A tyrosine on one helix of the bacterial exodeoxyribonuclease 7 small subunit stood out in this binding site, ringed by the heavy-chain loops of an antibody Fv. Around it lay a helical surface mixing hydrophobic and charged side chains.

Target sequence: MAESDANADIASMSFEQALQELEKIVESLEQGNVELEKSIGYYERGEKLRDHCQKLLGAAEAKVEKIRLNADGKPAGTEPLDPE

Starting Fv: VH: EVQLVESGGGLVQPGGSLRLSCAASGFNFSVSYMNWVRQAPGKGLEWVGEIEVFTRSYTTHYAESVKGRFTISRDDSKNSLYLQMNSLKTEDTAVYYCARKLPLWMLLSSNYNYEDPWGQGTTVTVSS VL: DIVMTQTPLSLSVTPGQPASISCKSSQSLVYFLGINLLNWVLQKPGQSPQRLIYEASNRDSGVPDRFSGSGSGTDFTLKISRVEAEDVGVYYCMQSLSLLTFGQGTKLEIK

In silico complex, binder last:
């Protein structure tokens, strides 16, 4: 009854993997003789890949902001190097 | 090569109707958002409306100045965009252009076709 | 709707001198991965519009390198390093993050 989710693999992709799949989807949509029904599938997969990339990037940005907020306003681990 | 060719303009009286067409080639029309943009004589560019793609149920959006009078449609099997204009007013006098807009997610790729040419437009004159 | 405001609305420039056009948006035009969805379009006298710059700073094919776009977020600039006679026309900024909106246009003339 439930159709297989051809896009179930997206949730486990790394950011890099998802971008590589996005490149393939766009190439398929722009360069091939893509039938209208297949264009539906490619378009939907592209949107899900975009959403996954946005989710992963948002999580990474949140971690960077937490590091900045936990600092006492001073850069961590940076000291002037010796001079020569 | 990406091409857009507008047609169907002409002289009509106020209250009349006119149907514009836009023939597209050189890109996957079915996945492209399509827009109408117009330019009244001596004026700037004005967005008229947009029609989304089949996966978005061909949802349409219109500028307030044309809502209820203009209807955008598309035929993906013919790579064609249409603008049905009813109850025309003298303020609708303009050159009409069609324009494509790629879905934003496609811009994350280096493989999308950046070409976005404008056609020559088609002139609509609404005058008594 | 995202409102686009251009300044100045007209410029009169001696050939060989630089020109600069500002465009401000009522909302940030930054899309995912830092992509600014701001375009610059030129309409030469008697011609259809033609895009010069996409994503704020990328020149379209065939556009001379004297044209450069810069800016991000809500503030954008088009610069022409040395204006030539063929550069006359009306310049529009246009955003494509949402439903398309245009600036009022900047008319560039040669003195």
């Amino acid at each position: 009854m439930a159709e297989s989710d051809a896009n179930a693999d997206i949730a486990s992709m790394s950011f890099e993997q998802a971008l590589q799949e996005l490149e393939k989807i766009v190439e398929s949509l722009e360069q091939g003789n893509v039938e209208l029904e297949k264009s539906i599938g490619y378009y939907e997969r592209g949107e899900k890949l975009r959403d996954h990339c946005q989710k992963l990037l948002g999580a990474a940005e949140a971690k960077v902001e937490k590091i900045r907020l936990n600092a006492d306003g001073k850069p961590a681990g940076t000291e002037p190097l010796d001079p020569e | 090569e990406v091409q857009l060719v507008e047609s169907g303009g002409g002289l009509v009286q106020p209250g009349g109707s006119l149907r514009l067409s836009c023939a597209a080639s050189g890109f996957n029309f079915s996945v492209s958002y399509m827009n109408w943009v117009r330019q009244a004589p001596g004026k700037g560019l004005e967005w008229v409306g947009e029609i989304e793609v089949f996966t978005r149920s061909y949802t349409t959006h219109y500028a307030e100045s044309v809502k209820g009078r203009f209807t955008i449609s598309r035929d993906d099997s013919k790579n064609s965009l249409y603008l049905q204009m009813n109850s025309l007013k003298t303020e609708d006098t303009a050159v009409y252009y069609c324009a494509r807009k790629l879905p934003l997610w496609m811009l994350l790729s280096s493989n999308y076709n950046y070409e976005d040419p404008w056609g020559q437009g088609t002139t609509v004159t609404v005058s008594s | 709707d995202i409102v686009m405001t251009q300044t100045p609305l007209s410029l009169s420039v001696t050939p060989g001198q630089p020109a600069s056009i500002s465009c401000k948006s009522s909302q940030s035009l930054v899309y995912f991965l830092g992509i600014n969805l701001l375009n610059w379009v030129l309409q030469k006298p008697g011609q259809s519009p033609q895009r010069l710059i996409y994503e704020a700073s990328n020149r379209d094919s065939g556009v001379p390198d004297r044209f450069s776009g810069s800016g991000s977020g809500t503030d954008f600039t088009l610069k022409i390093s040395r204006v030539e006679a063929e550069d006359v026309g009306v310049y529009y900024c246009m955003q494509s993050l949402s439903l398309l909106t245009f600036g009022q246009g900047t008319k560039l003339e040669i003195k």

All structures were computed, and binding changes reflect a model's judgement of each interface, not measurement. Numbering runs sequentially along each chain.

The tyrosine was target Y43. Heavy W105 of CDR-H3 lay against it, heavy S109, S110 and N111 hydrogen-bonded to target E23, and light F32 rested on target C53, Q54 and L57. Each variant was built from, and compared with, the best design so far, the incumbent.

The first variant combined heavy L108H and S109R. The leucine had touched target L22, and the serine target E23 and V26. Predicted binding was about unchanged. The histidine reached target L22, E23 and V26, but the arginine found no steady partner, and heavy S110 lost its bonds to E23. A new hydrogen bond from light Y31 to target R50 may have helped compensate. Neither swap was kept.

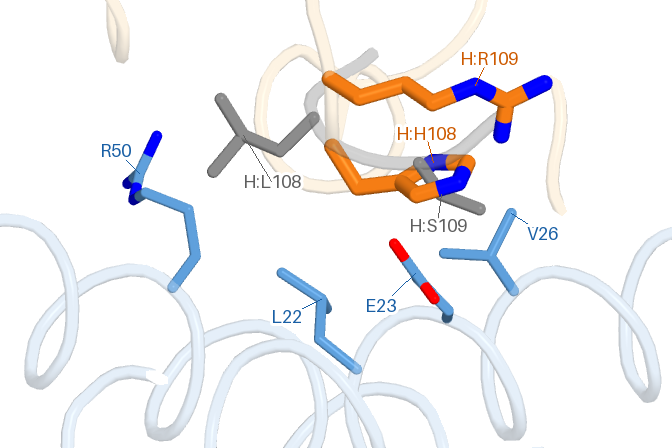
Heavy L108H and S109R, with old side chains gray, new ones orange, and target L22, E23, V26 and R50 blue. Each close-up shows one of several predicted models, with close polar atoms joined by dashes; the text follows the consensus of the predictions, so the two can differ.

Light L33Q replaced a CDR-L1 leucine that grazed target F15 and L57. It came out behind in the prediction. The model could not place this variant reliably, and such faint contacts offered little explanation.

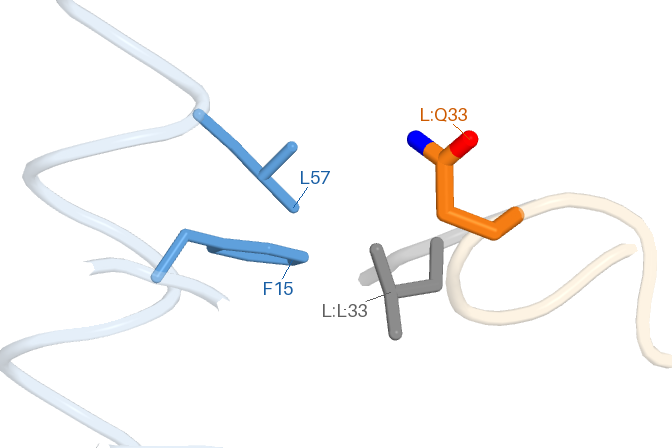
Light L33Q beside target F15 and L57.

Next came heavy V31R and N111R. The valine had leaned on target Y43, while the asparagine hydrogen-bonded to target E23 and touched V26 and E27. The pair was predicted to diminish binding. No dependable structure emerged; possibly long arginines fitted poorly where compact residues had sat.

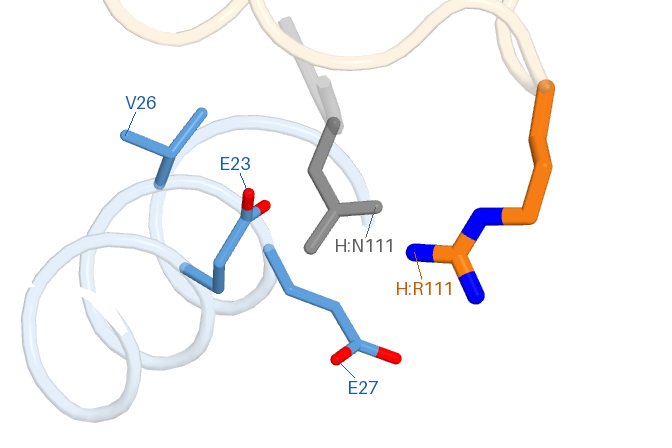
Heavy N111R, laid onto the incumbent's pose, near target E23, V26 and E27.

Heavy S30T and R56P changed a serine that brushed target L36 and S39 and an arginine just within reach of target E47. The prediction put this variant behind, with its placement uncertain. Proline may have distorted CDR-H2 here, although neither swap was tested alone.

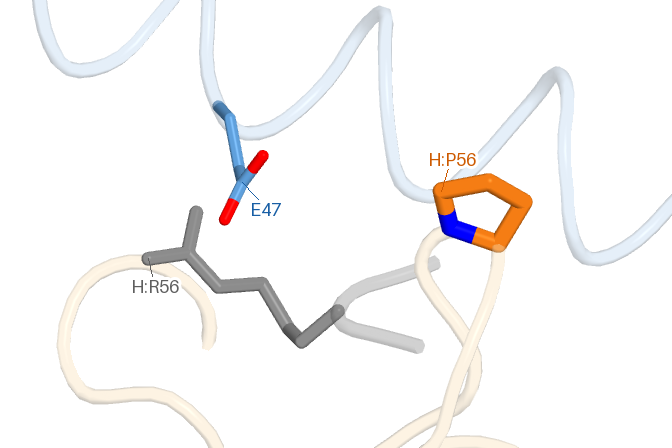
Heavy R56P, overlaid on the incumbent's pose, near target E47.

Heavy Y33H, at the fringe of target Y43, was paired with heavy S110Y, whose serine bonded to target E23 through both backbone and side chain. Predicted binding diminished, and the complex was left unresolved. A bulky tyrosine probably could not reproduce serine's short-range hydrogen bond.

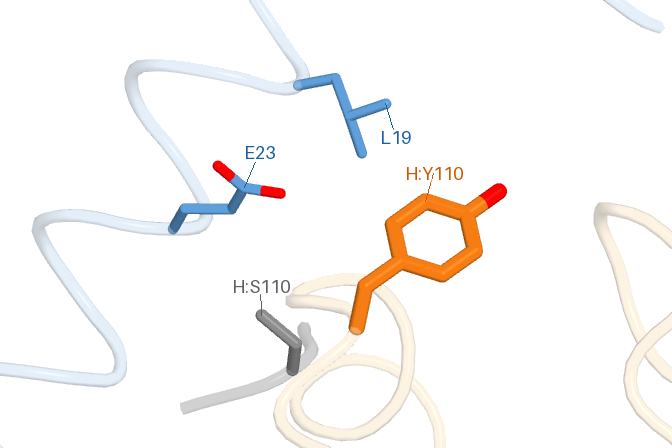
Heavy S110Y beside target L19 and E23.

Heavy W105Y and M106I altered neighbours in CDR-H3. The tryptophan had nestled among target L22, I25, L29, Y43, G46, E47 and R50, and the methionine against target V26. This variant came out behind in the prediction and had no trustworthy pose. Tyrosine's hydroxyl may have been costly to bury, or the branched isoleucine awkward to fit.

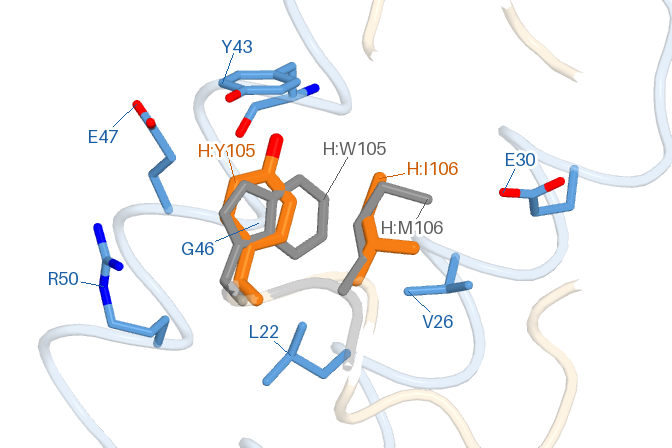
Heavy W105Y and M106I on the incumbent's pose, with target residues including L22, V26, Y43 and R50.

Heavy W105Q changed the same tryptophan, alongside light Y31N, where the tyrosine skimmed target R50. Together they were predicted to diminish binding. The model settled on no clear arrangement, but a flexible, polar glutamine seemed a poor substitute for a ring among hydrophobic side chains.

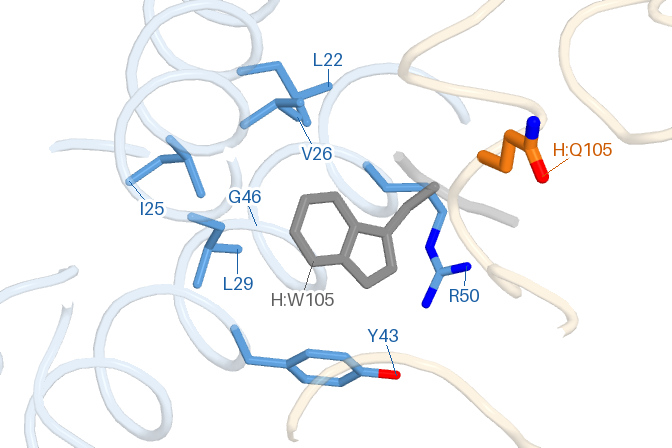
Heavy W105Q on the incumbent's pose, amid target residues including L22, I25, L29 and Y43.

In CDR-H2, heavy V53P and F54P replaced a valine touching target Y43 and a phenylalanine spread over target L36, S39 and I40. The variant came out far ahead in the prediction and became the incumbent. Heavy P53 kept the Y43 contact, whereas P54 only grazed L36. Meanwhile heavy N28 and S30 gained hydrogen bonds to target S39, and heavy V31 met target L29. A stiffer, less bulky loop may have let CDR-H1 settle closer, though the credit belonged to the pair.

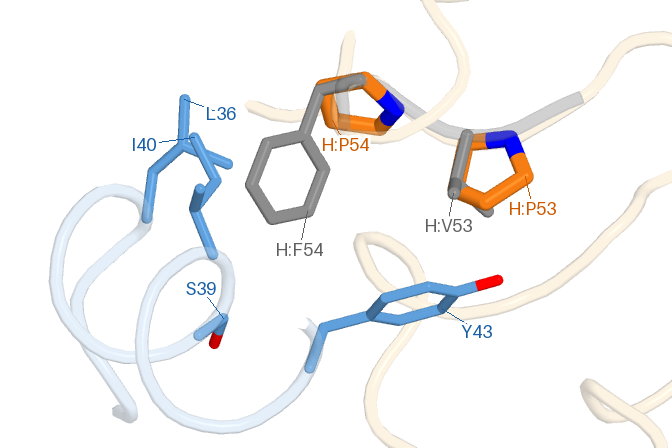
Heavy V53P and F54P with target L36, S39, I40 and Y43.

With both prolines carried forward, heavy W105V and S109T changed the tryptophan beside target Y43 and the serine bonded to target E23. Predicted binding fell sharply. The Fv docked differently, with the valine on target L19, L22, E23 and V26 and the threonine at target C53 and Q54. Valine was probably too small to anchor the loop in its former place.

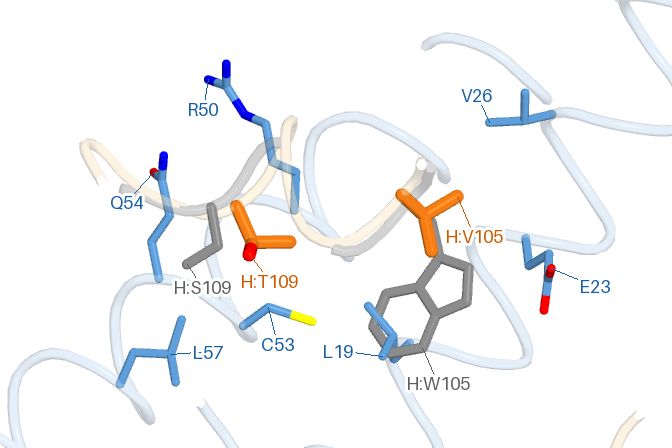
Heavy W105V and S109T, with the old binder laid onto the new pose, near target L19, E23, V26, C53 and Q54.

Heavy P53N and S109E exchanged the proline on target Y43 and that same serine at target E23. The prediction left this variant far behind, without a reliable structure. Glutamate could have repelled E23, and removing the proline could have loosened CDR-H2.

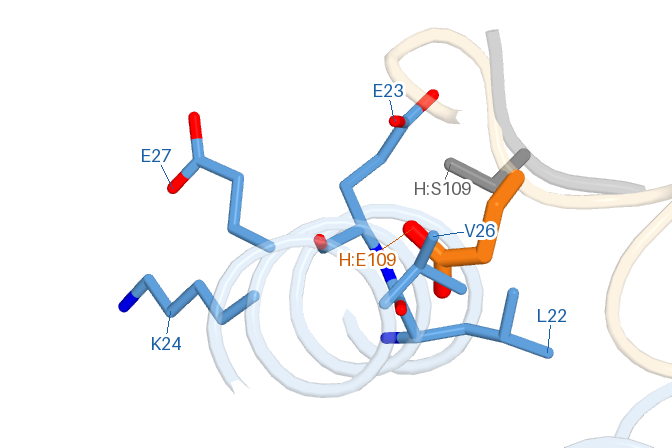
Heavy S109E on the incumbent's pose, facing target L22, E23, K24, V26 and E27.

Another variant joined heavy V31F with light F32Q. The valine had contacted target L29 and Y43, and the phenylalanine had covered target F15, C53, Q54 and L57. These swaps were predicted to diminish binding greatly. Heavy F31 added target S39 and Y42, but heavy N28 lost its bond to the L29 backbone, and light Q32 retained only Q54. Uncovering the hydrophobic patch and disturbing CDR-H1 plausibly outweighed the extra packing.

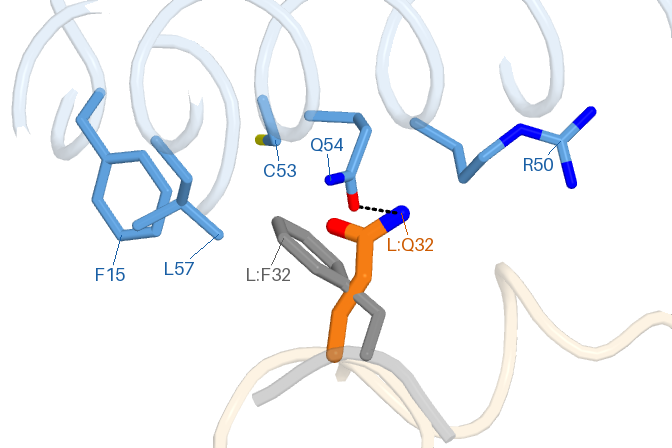
Light F32Q with target F15, R50, C53, Q54 and L57.

Heavy W105F, made alone, replaced the tryptophan stretching from target L22 and I25 across to Y43 and R50. It was predicted to boost binding and was kept. Phenylalanine gave up L22 and I25 but held target L29, Y43, G46, E47 and R50. Heavy M106 also reached target E30, and light Y31 hydrogen-bonded to R50. A smaller, wholly nonpolar ring may have let the surrounding loops seat better.

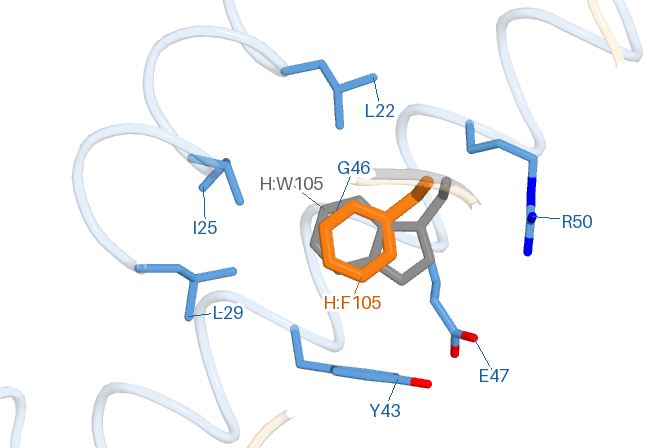
Heavy W105F among target L22, I25, L29, Y43, G46, E47 and R50.

Heavy F105Y added a hydroxyl to that ring, while heavy L108I reshaped a leucine lying on target L22 and R50. The variant came out far behind in the prediction. Its pose was uncertain, but burying an unpaired hydroxyl was again a possible cost, as was moving the leucine's branch point toward the backbone.

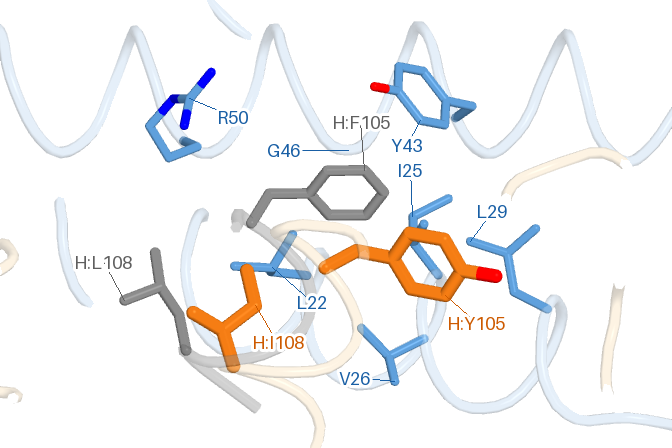
Heavy F105Y and L108I on the incumbent's pose, with target residues including L22, L29, Y43 and R50.

Heavy T55A trimmed a threonine touching target I40 and Y43, and light L33Q again replaced the leucine that grazed target F15 and L57, and by now E84. The prediction placed the pair ahead, making it the incumbent. Alanine contacted target S39, I40 and Y43, and glutamine rested on L57. The backbones of heavy V31 and light Y31 gained hydrogen bonds to target Y43 and R50 respectively, although V31 lost some packing and heavy N28 its bond to S39. Since light L33Q alone had trailed earlier, the smaller alanine may have driven the gain, but the intervening swaps could also have changed the glutamine's effect.

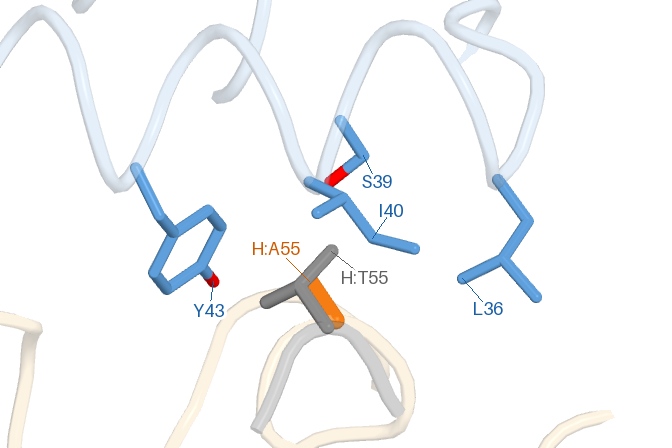
Heavy T55A, with the old binder laid onto the new pose, near target L36, S39, I40 and Y43.

Heavy L108I and S109I changed the leucine on target L22 and R50 and the serine that bonded to target E23 and touched V26. Binding was predicted to diminish. Heavy I108 kept the leucine's partners and I109 lay against L22, E23 and V26, but the serine's hydrogen bond vanished, as did the one from the heavy S110 backbone. Hydrophobic contact apparently did not repay the lost bonds to E23.

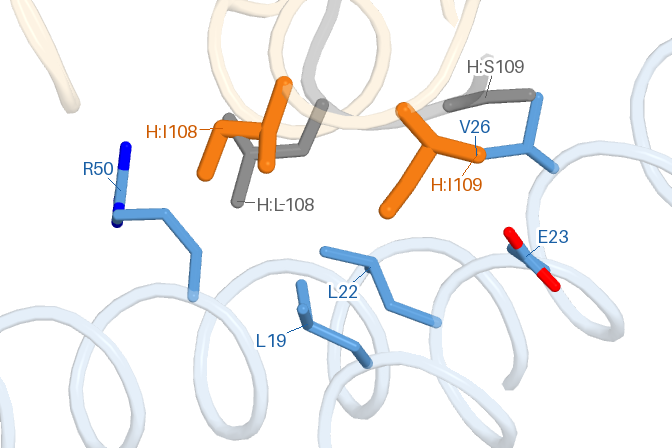
Heavy L108I and S109I with target L19, L22, E23, V26 and R50.

Heavy R56N and F105Y replaced an arginine now resting on target Y43 and the phenylalanine among target L29, Y43, G46 and E47. This variant fell far behind in the prediction. The Fv shifted, putting the tyrosine on target Q20, E21 and K24 and the asparagine loosely near target Q17 and Q20. Every variant with tyrosine here had trailed, suggesting an unwelcome hydroxyl, though each carried another swap.

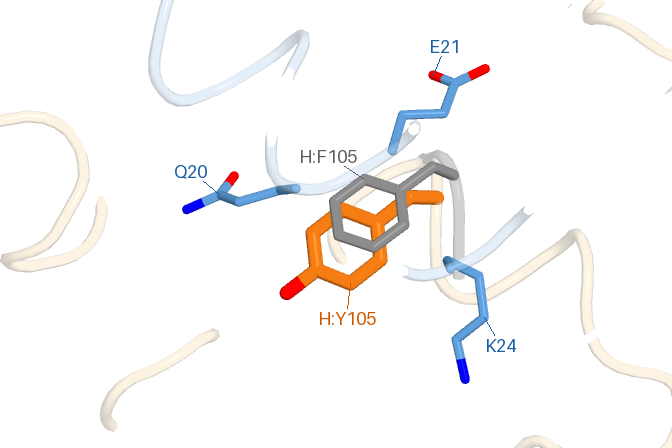
Heavy F105Y, with the old binder laid onto the new pose, beside target Q20, E21 and K24.

The best design overall carried heavy V53P, F54P, T55A and W105F with light L33Q. It came out far ahead of the start in the prediction, with a confidently modelled interface.

Final Fv: VH: EVQLVESGGGLVQPGGSLRLSCAASGFNFSVSYMNWVRQAPGKGLEWVGEIEPPARSYTTHYAESVKGRFTISRDDSKNSLYLQMNSLKTEDTAVYYCARKLPLFMLLSSNYNYEDPWGQGTTVTVSS VL: DIVMTQTPLSLSVTPGQPASISCKSSQSLVYFQGINLLNWVLQKPGQSPQRLIYEASNRDSGVPDRFSGSGSGTDFTLKISRVEAEDVGVYYCMQSLSLLTFGQGTKLEIK

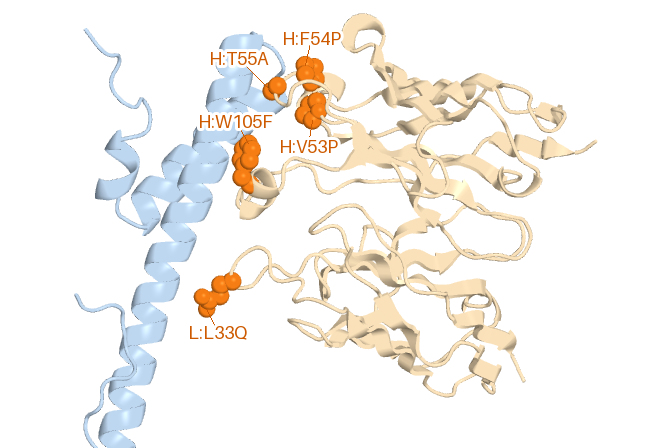
The final complex, with the target pale blue, the binder pale orange and side chains that differ from the start as orange spheres.

Against this target, the predictions favored a nonpolar aromatic ring at heavy 105, between target L29 and Y43, with phenylalanine preferred to tryptophan. Near target S39, I40 and Y43 they favored a compact CDR-H2 of heavy P53, P54 and A55, with heavy N28 and V31 holding target L29. The preferred design also kept small hydrogen-bond donors at heavy 109 to 111 for target E23, hydrophobic heavy M106 and L108 on target V26 and L22, light Y31 against target R50, and the ring of light F32 over target F15, C53 and L57.

The predictions disfavored variants with tyrosine, glutamine or valine at heavy 105, acidic or branched residues at heavy 109, bulky ones at heavy 31, 110 or 111, or glutamine at light 32. These all came from paired swaps, so each was a likely liability rather than an isolated cause.